Biochemist: The site on this CBS domain-containing protein mixes hydrophobic patches with charged side chains, many of them arginines. How does a 67-residue minibinder cover the former without stranding the latter?

Target: MTHRTIRDILQTRTLVKVRPETRVGEVARRMRDSYVGAALVMEGEHLIGIFTERDVLDRVVAEGRDPDVTEIQEVMTAGPIRVGLDMTTVDAARTMKERRLRHLPVEENGNIVGVVSVRDFLNDEVSVYLM

Starting binder: DEDEWSKEDLIAFLDFVNQGLREEMTDRIFFNRFFGDGDEEEIEEIIEEFEKYEKLIEKLLKKLEKE

Folding the sequences together gives this model.
Amino acid sequence: MTHRTIRDILQTRTLVKVRPETRVGEVARRMRDSYVGAALVMEGEHLIGIFTERDVLDRVVAEGRDPDVTEIQEVMTAGPIRVGLDMTTVDAARTMKERRLRHLPVEENGNIVGVVSVRDFLNDEVSVYLM
Amino acid sequence: DEDEWSKEDLIAFLDFVNQGLREEMTDRIFFNRFFGDGDEEEIEEIIEEFEKYEKLIEKLLKKLEKE
């Protein structure tokens, strides 16, 4: 029997997609308002980076950057790992653990269709397994 | 089957999340205070949310130990 995949656990939620020149302050406010832990940096249809709540501490505040003038591309993680909808949840969890990632952008046919987080597993996949 | 959650894989994943859980909560609180209003009610809601995850992880780990 085939195990569940990212398709089975991926939640429908607003994605925060921003251009590389978008200012950090604006990106952060959109993240807050959409209740997401990560923003996707897009150049056209291409995912070029990811920015997380942790990056605020490490790359903005700790480096003394002004969020109202700093562009997101200056502080993002470039070239983030992406996964497909058909990846199993076991493999996705292993990837997150091995790479110390809490968010994985999800791609379908060259398009970013979502972001899965470690907590998505706790709410759905892990609890179901134990029941 | 390599595609199924083994007990060991599940415990390892729960340990991974548990080790990072308070750090994630701290990041979220800091983020909310730095870019938000820092309202105490919102901060308390964040803490309660992460405490629910912490309790869930503890419950799951205890269940796995008994099985």

Structural biologist: It starts with two helices bearing aromatic, aliphatic and acidic side chains. All the structures and outcomes here are model predictions, untested by experiment.

Biochemist: What do E24K and F35Q do to complex formation?

Structural biologist: They are predicted to disfavour it. Binder Lys24 leaves target Arg102 for a salt bridge with Glu53. Binder Gln35 hydrogen-bonds to the backbone of target Ala28 but abandons Val56 and Pro67, a hydrophobic surface that probably prefers phenylalanine. The starting design remains the baseline.

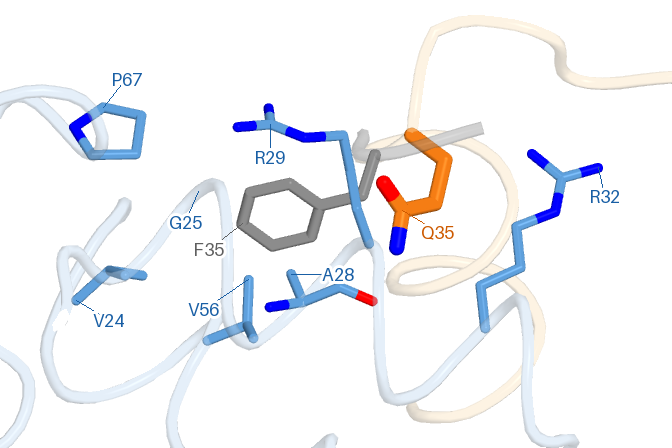
F35Q near target Ala28, Val56 and Pro67, with the old side chain gray, the new one orange and target residues blue. The close-ups each come from a single predicted structure, whose polar contacts are dashed; the text counts only contacts that most of the models share.

Biochemist: Do L14M, F16N and E49D help or harm?

Structural biologist: They harm predicted binding badly and are dropped. Binder Phe16 lies against target Met96, Lys97 and Arg100, Glu49 pairs with Arg119, and Leu14 only grazes the target. The variant has no reliable pose, so blaming the lost ring is only a guess.

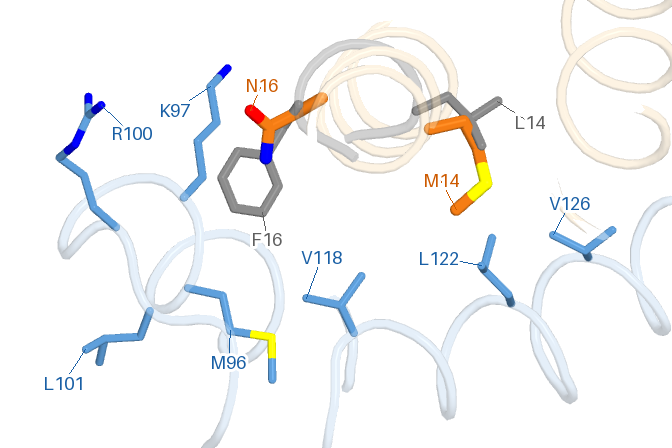
F16N and L14M with target Met96, Lys97, Arg100 and Leu122.

Biochemist: How would you categorise D27E with Y53D?

Structural biologist: Affinity-enhancing in the model, and this becomes the baseline. The longer binder Glu27 keeps its salt bridge to target Arg54 and adds Arg102. Binder Asp53 gives up tyrosine's hydrogen bond to target Asn123 but pairs with Arg119. Both plausibly suit this cationic surface.

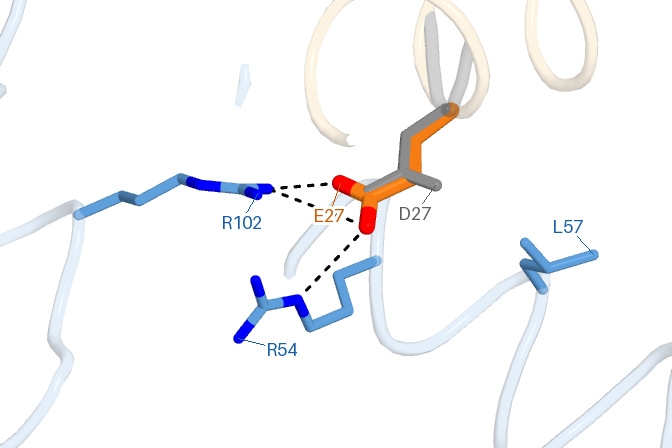
D27E with target Arg54, Leu57 and Arg102.

Biochemist: Do E2V and F13I make a weaker binder?

Structural biologist: Yes, weaker by prediction, so neither stays. At binder position 2, a backbone hydrogen bond to target Arg94 disappears. Binder Ile13 keeps target Ala93 but loses Phe121, perhaps lacking the ring's reach.

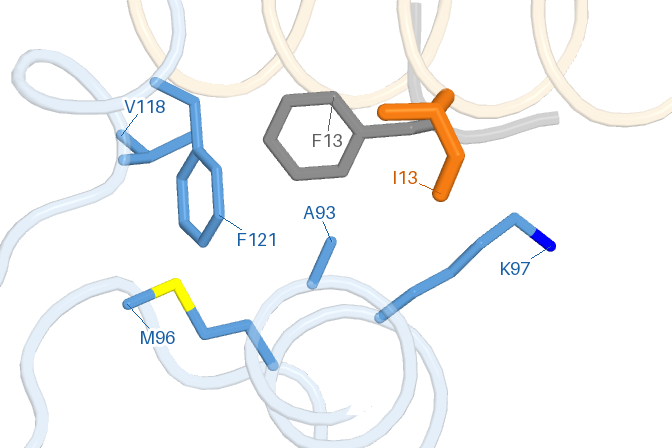
F13I with target Ala93 and Phe121.

Biochemist: What follows from D3E and E4V?

Structural biologist: Complex formation is predicted to be essentially unaffected, and the baseline stands. In the binder's N-terminal loop, Glu3 moves away from target Thr88 and the like-charged Asp91, while Val4 keeps Met1 but loses His3. These contacts seem to matter little.

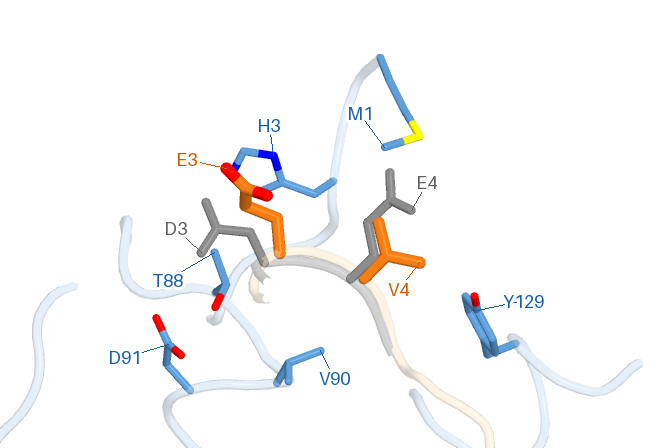
D3E and E4V with target Met1, His3, Thr88 and Asp91.

Biochemist: Tell me plainly about E27W, F35E and D53W.

Structural biologist: They harm predicted binding severely, leave no dependable pose and are discarded. The binder loses the carboxylates pairing with target Arg54, Arg102 and Arg119, and puts a charge where Phe35 covers target Val56 and Pro67. Any of these could be responsible.

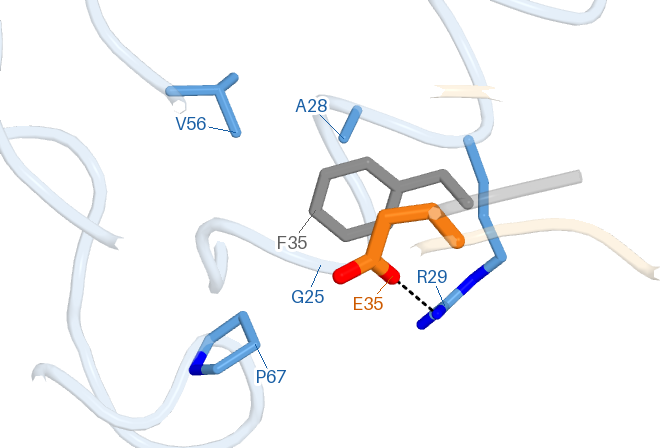
F35E with target Ala28, Val56 and Pro67.

Biochemist: Which category fits F35H with I57M?

Structural biologist: Strongly affinity-reducing, as computed, so we keep the baseline. Binder Met57 touches target Leu122 just as isoleucine does. Binder His35, like glutamine, leaves target Val56 and Pro67, although its neighbour Phe34 picks them up. I suspect position 35 needs hydrophobicity, but no variant changes it alone.

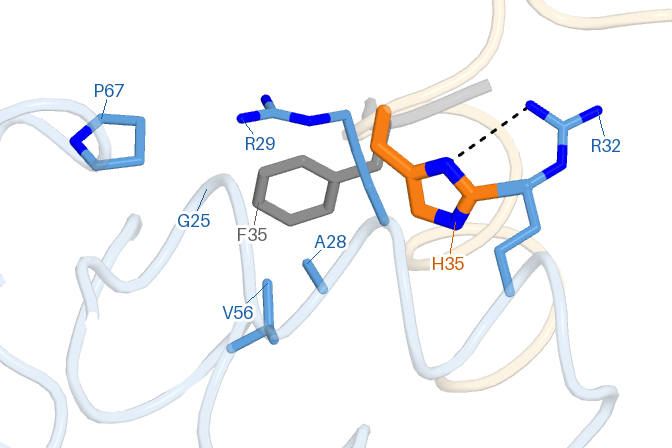
F35H with target Arg29, Arg32, Val56 and Pro67.

Biochemist: Is binding weaker with W5M, F13W and F31M?

Structural biologist: No, it is predicted to be stronger, and all three enter the baseline. Binder Trp13 extends from target Ala93 and Phe121 to Met96 and Lys97. Binder Met5 sheds tryptophan's packing and hydrogen bonds around target Thr89, Glu125 and Tyr129. Binder Met31 keeps target Ala28, Glu53 and Val56, with less coverage than phenylalanine. The broad indole at 13 may outweigh those losses, though the credit belongs to the group.

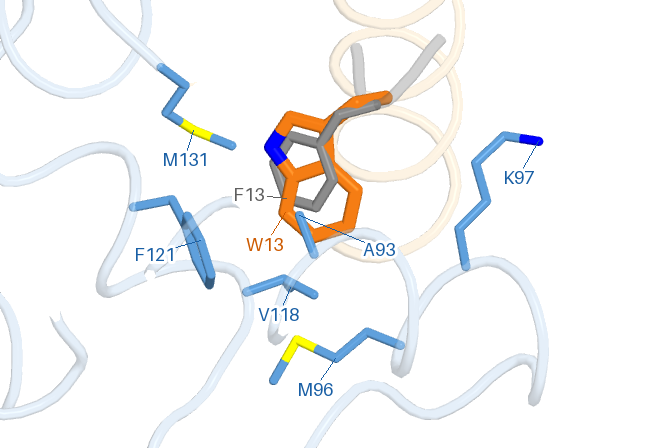
F13W with target Ala93, Met96, Lys97 and Phe121.

Biochemist: What is the outlook for M5F with L21Y?

Structural biologist: Complex formation is predicted to be disfavoured, so both are left behind. Binder Phe5 gains packing on target Val90 and Ala93, but Tyr21 only brushes Arg119, which leucine lies against. Nearby, binder Val17 loses target Leu122 and Glu24 loses its Arg119 salt bridge. Tyrosine may fit poorly here.

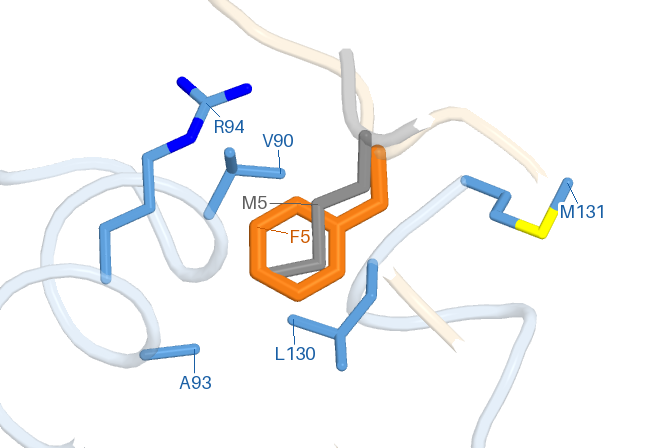
M5F with target Val90, Ala93 and Arg94.

Biochemist: Do E2K, V17L and E27D help or harm?

Structural biologist: Neither, really, in the model, and the baseline holds. Binder Lys2 retains the backbone bond to target Arg94, and Leu17 keeps Val118 but loses Leu122. Binder Asp27 pairs with both target Arg54 and Arg102, so charge may matter more than length there.

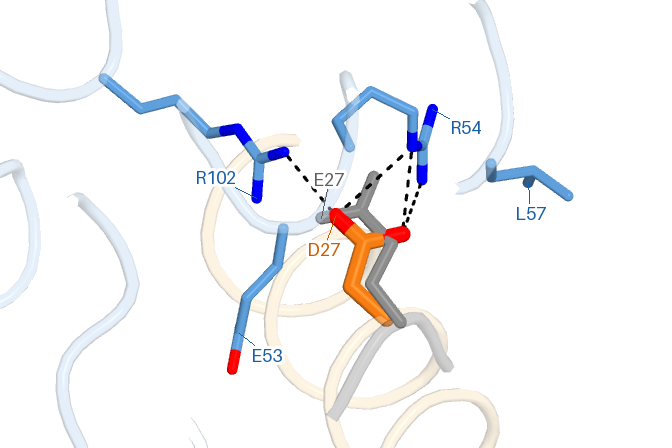
E27D with target Glu53, Arg54 and Arg102.

Biochemist: How do you classify E2K with E4T?

Structural biologist: Affinity-neutral by prediction, and not adopted. Binder Lys2 again bonds to target Arg94 through backbone, which needs no particular side-chain charge. Binder Thr4 loses its own backbone bond to that arginine, apparently at little cost.

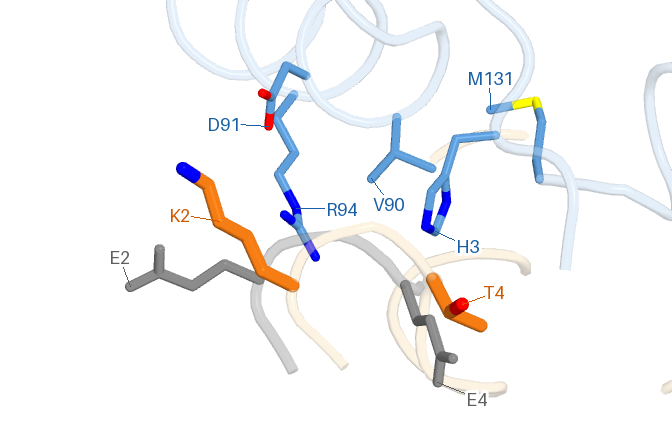
E4T and E2K with target Val90, Arg94 and Met131.

Biochemist: Do L10V and L56A weaken binding?

Structural biologist: No, predicted binding is about unchanged, and the baseline stays. Binder position 10 trades target Tyr129 for Met131, and Ala56 loses Leu122. Other binder residues also cover that leucine, which may explain the tolerance.

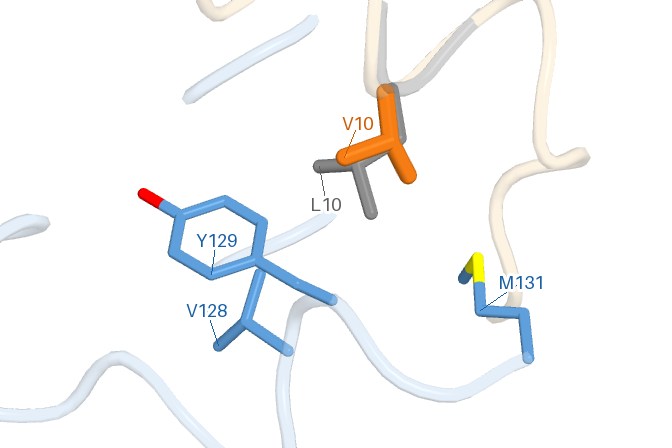
L10V with target Tyr129 and Met131.

Biochemist: What do you expect from E24D and L64F?

Structural biologist: Little effect on predicted complex formation, so neither is kept. Binder Asp24 switches its salt bridge from target Arg119 to Arg102, plausibly an even exchange. Binder Phe64 reaches target Tyr129, where leucine has no steady contact, without evident benefit.

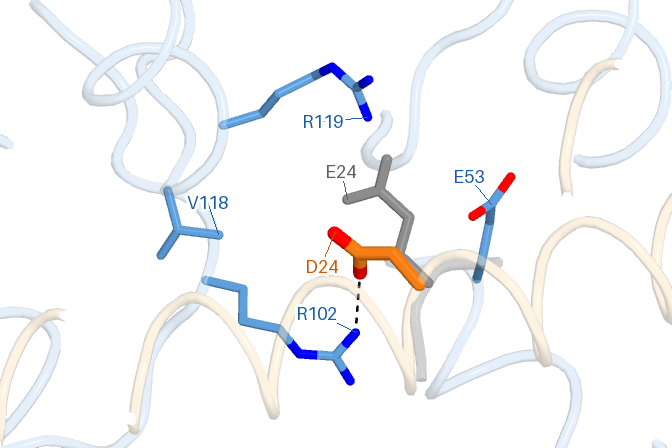
E24D with target Arg102 and Arg119.

Biochemist: Do D9E and I57V help or harm?

Structural biologist: They help predicted binding and join the baseline. Binder Asp9 has no stable partner by now, whereas Glu9, one methylene longer, packs and forms a salt bridge with target Arg94. Binder Val57 preserves the contact with target Leu122. The new ion pair is the likelier cause, although binder Glu24 loses its own with Arg119.

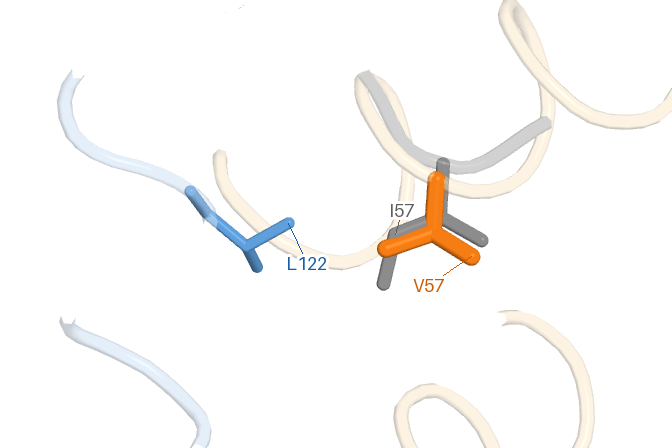
I57V with target Leu122.

Biochemist: Where do G36N and L56F fall?

Structural biologist: Affinity-neutral, as modelled, leaving the baseline in place. Binder Asn36 rests on target Arg32, which glycine hardly reaches, and Phe56 adds Asp124 and Glu125 to its Leu122 contact. A nonpolar ring may gain little from carboxylates.

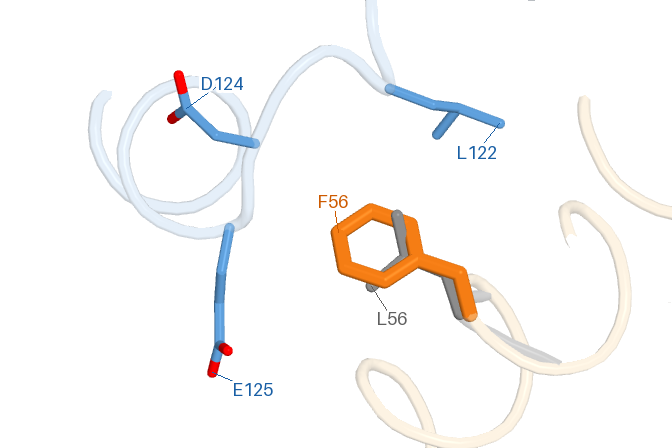
L56F with target Leu122, Asp124 and Glu125.

Biochemist: Do E54M and K59D make a weaker binder?

Structural biologist: No, binding is predicted to stay much the same, and they are not retained. Both positions, on the binder's second helix, lack steady target contacts before and after.

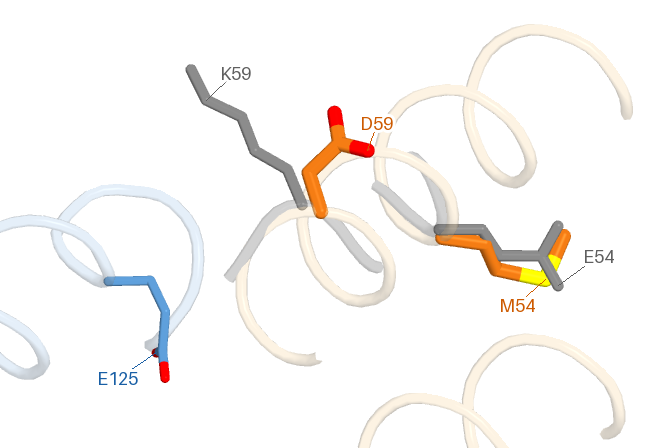
K59D and E54M with target Glu125.

Biochemist: Which design is best overall?

Structural biologist: The one carrying W5M, D9E, F13W, D27E, F31M, Y53D and I57V. It is predicted to bind far better than the start, with a confidently modelled interface.

Final binder: DEDEMSKEELIAWLDFVNQGLREEMTERIFMNRFFGDGDEEEIEEIIEEFEKDEKLVEKLLKKLEKE

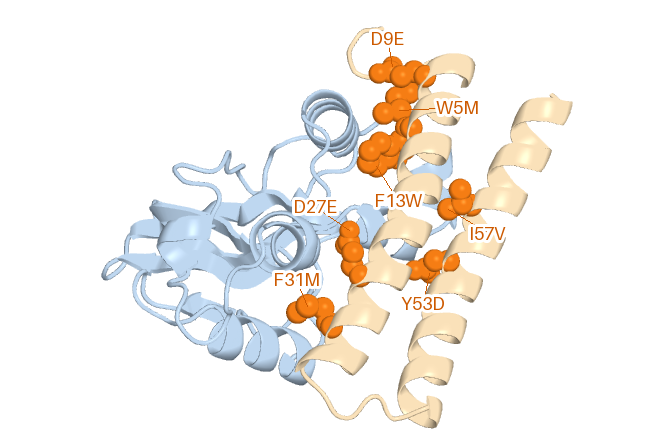
The whole final complex, with the target pale blue, the binder pale orange and side chains that differ from the start as orange spheres.

Biochemist: So what does this target want from a binder?

Structural biologist: The predictions favour hydrophobic anchors flanked by carboxylates. On the binder, that means a large aromatic at 13 against target Ala93, Met96 and Phe121, Phe16 beside it, and Phe35 on target Val56 and Pro67. Methionine serves at binder position 31, and valine suffices at 57. Acidic binder residues meet the target's arginines: Glu9 for Arg94, Glu23 and either acid at 27 for Arg54 and Arg102, and Asp53 for Arg119.

The predictions argue against polar residues at binder positions 16 and 35, a smaller side chain at 13, tyrosine at 21, and tryptophan in place of the acids at 27 and 53. Extra bulk at 56 or 64 shows no benefit. Since every variant combines substitutions, each single-position preference remains an inference.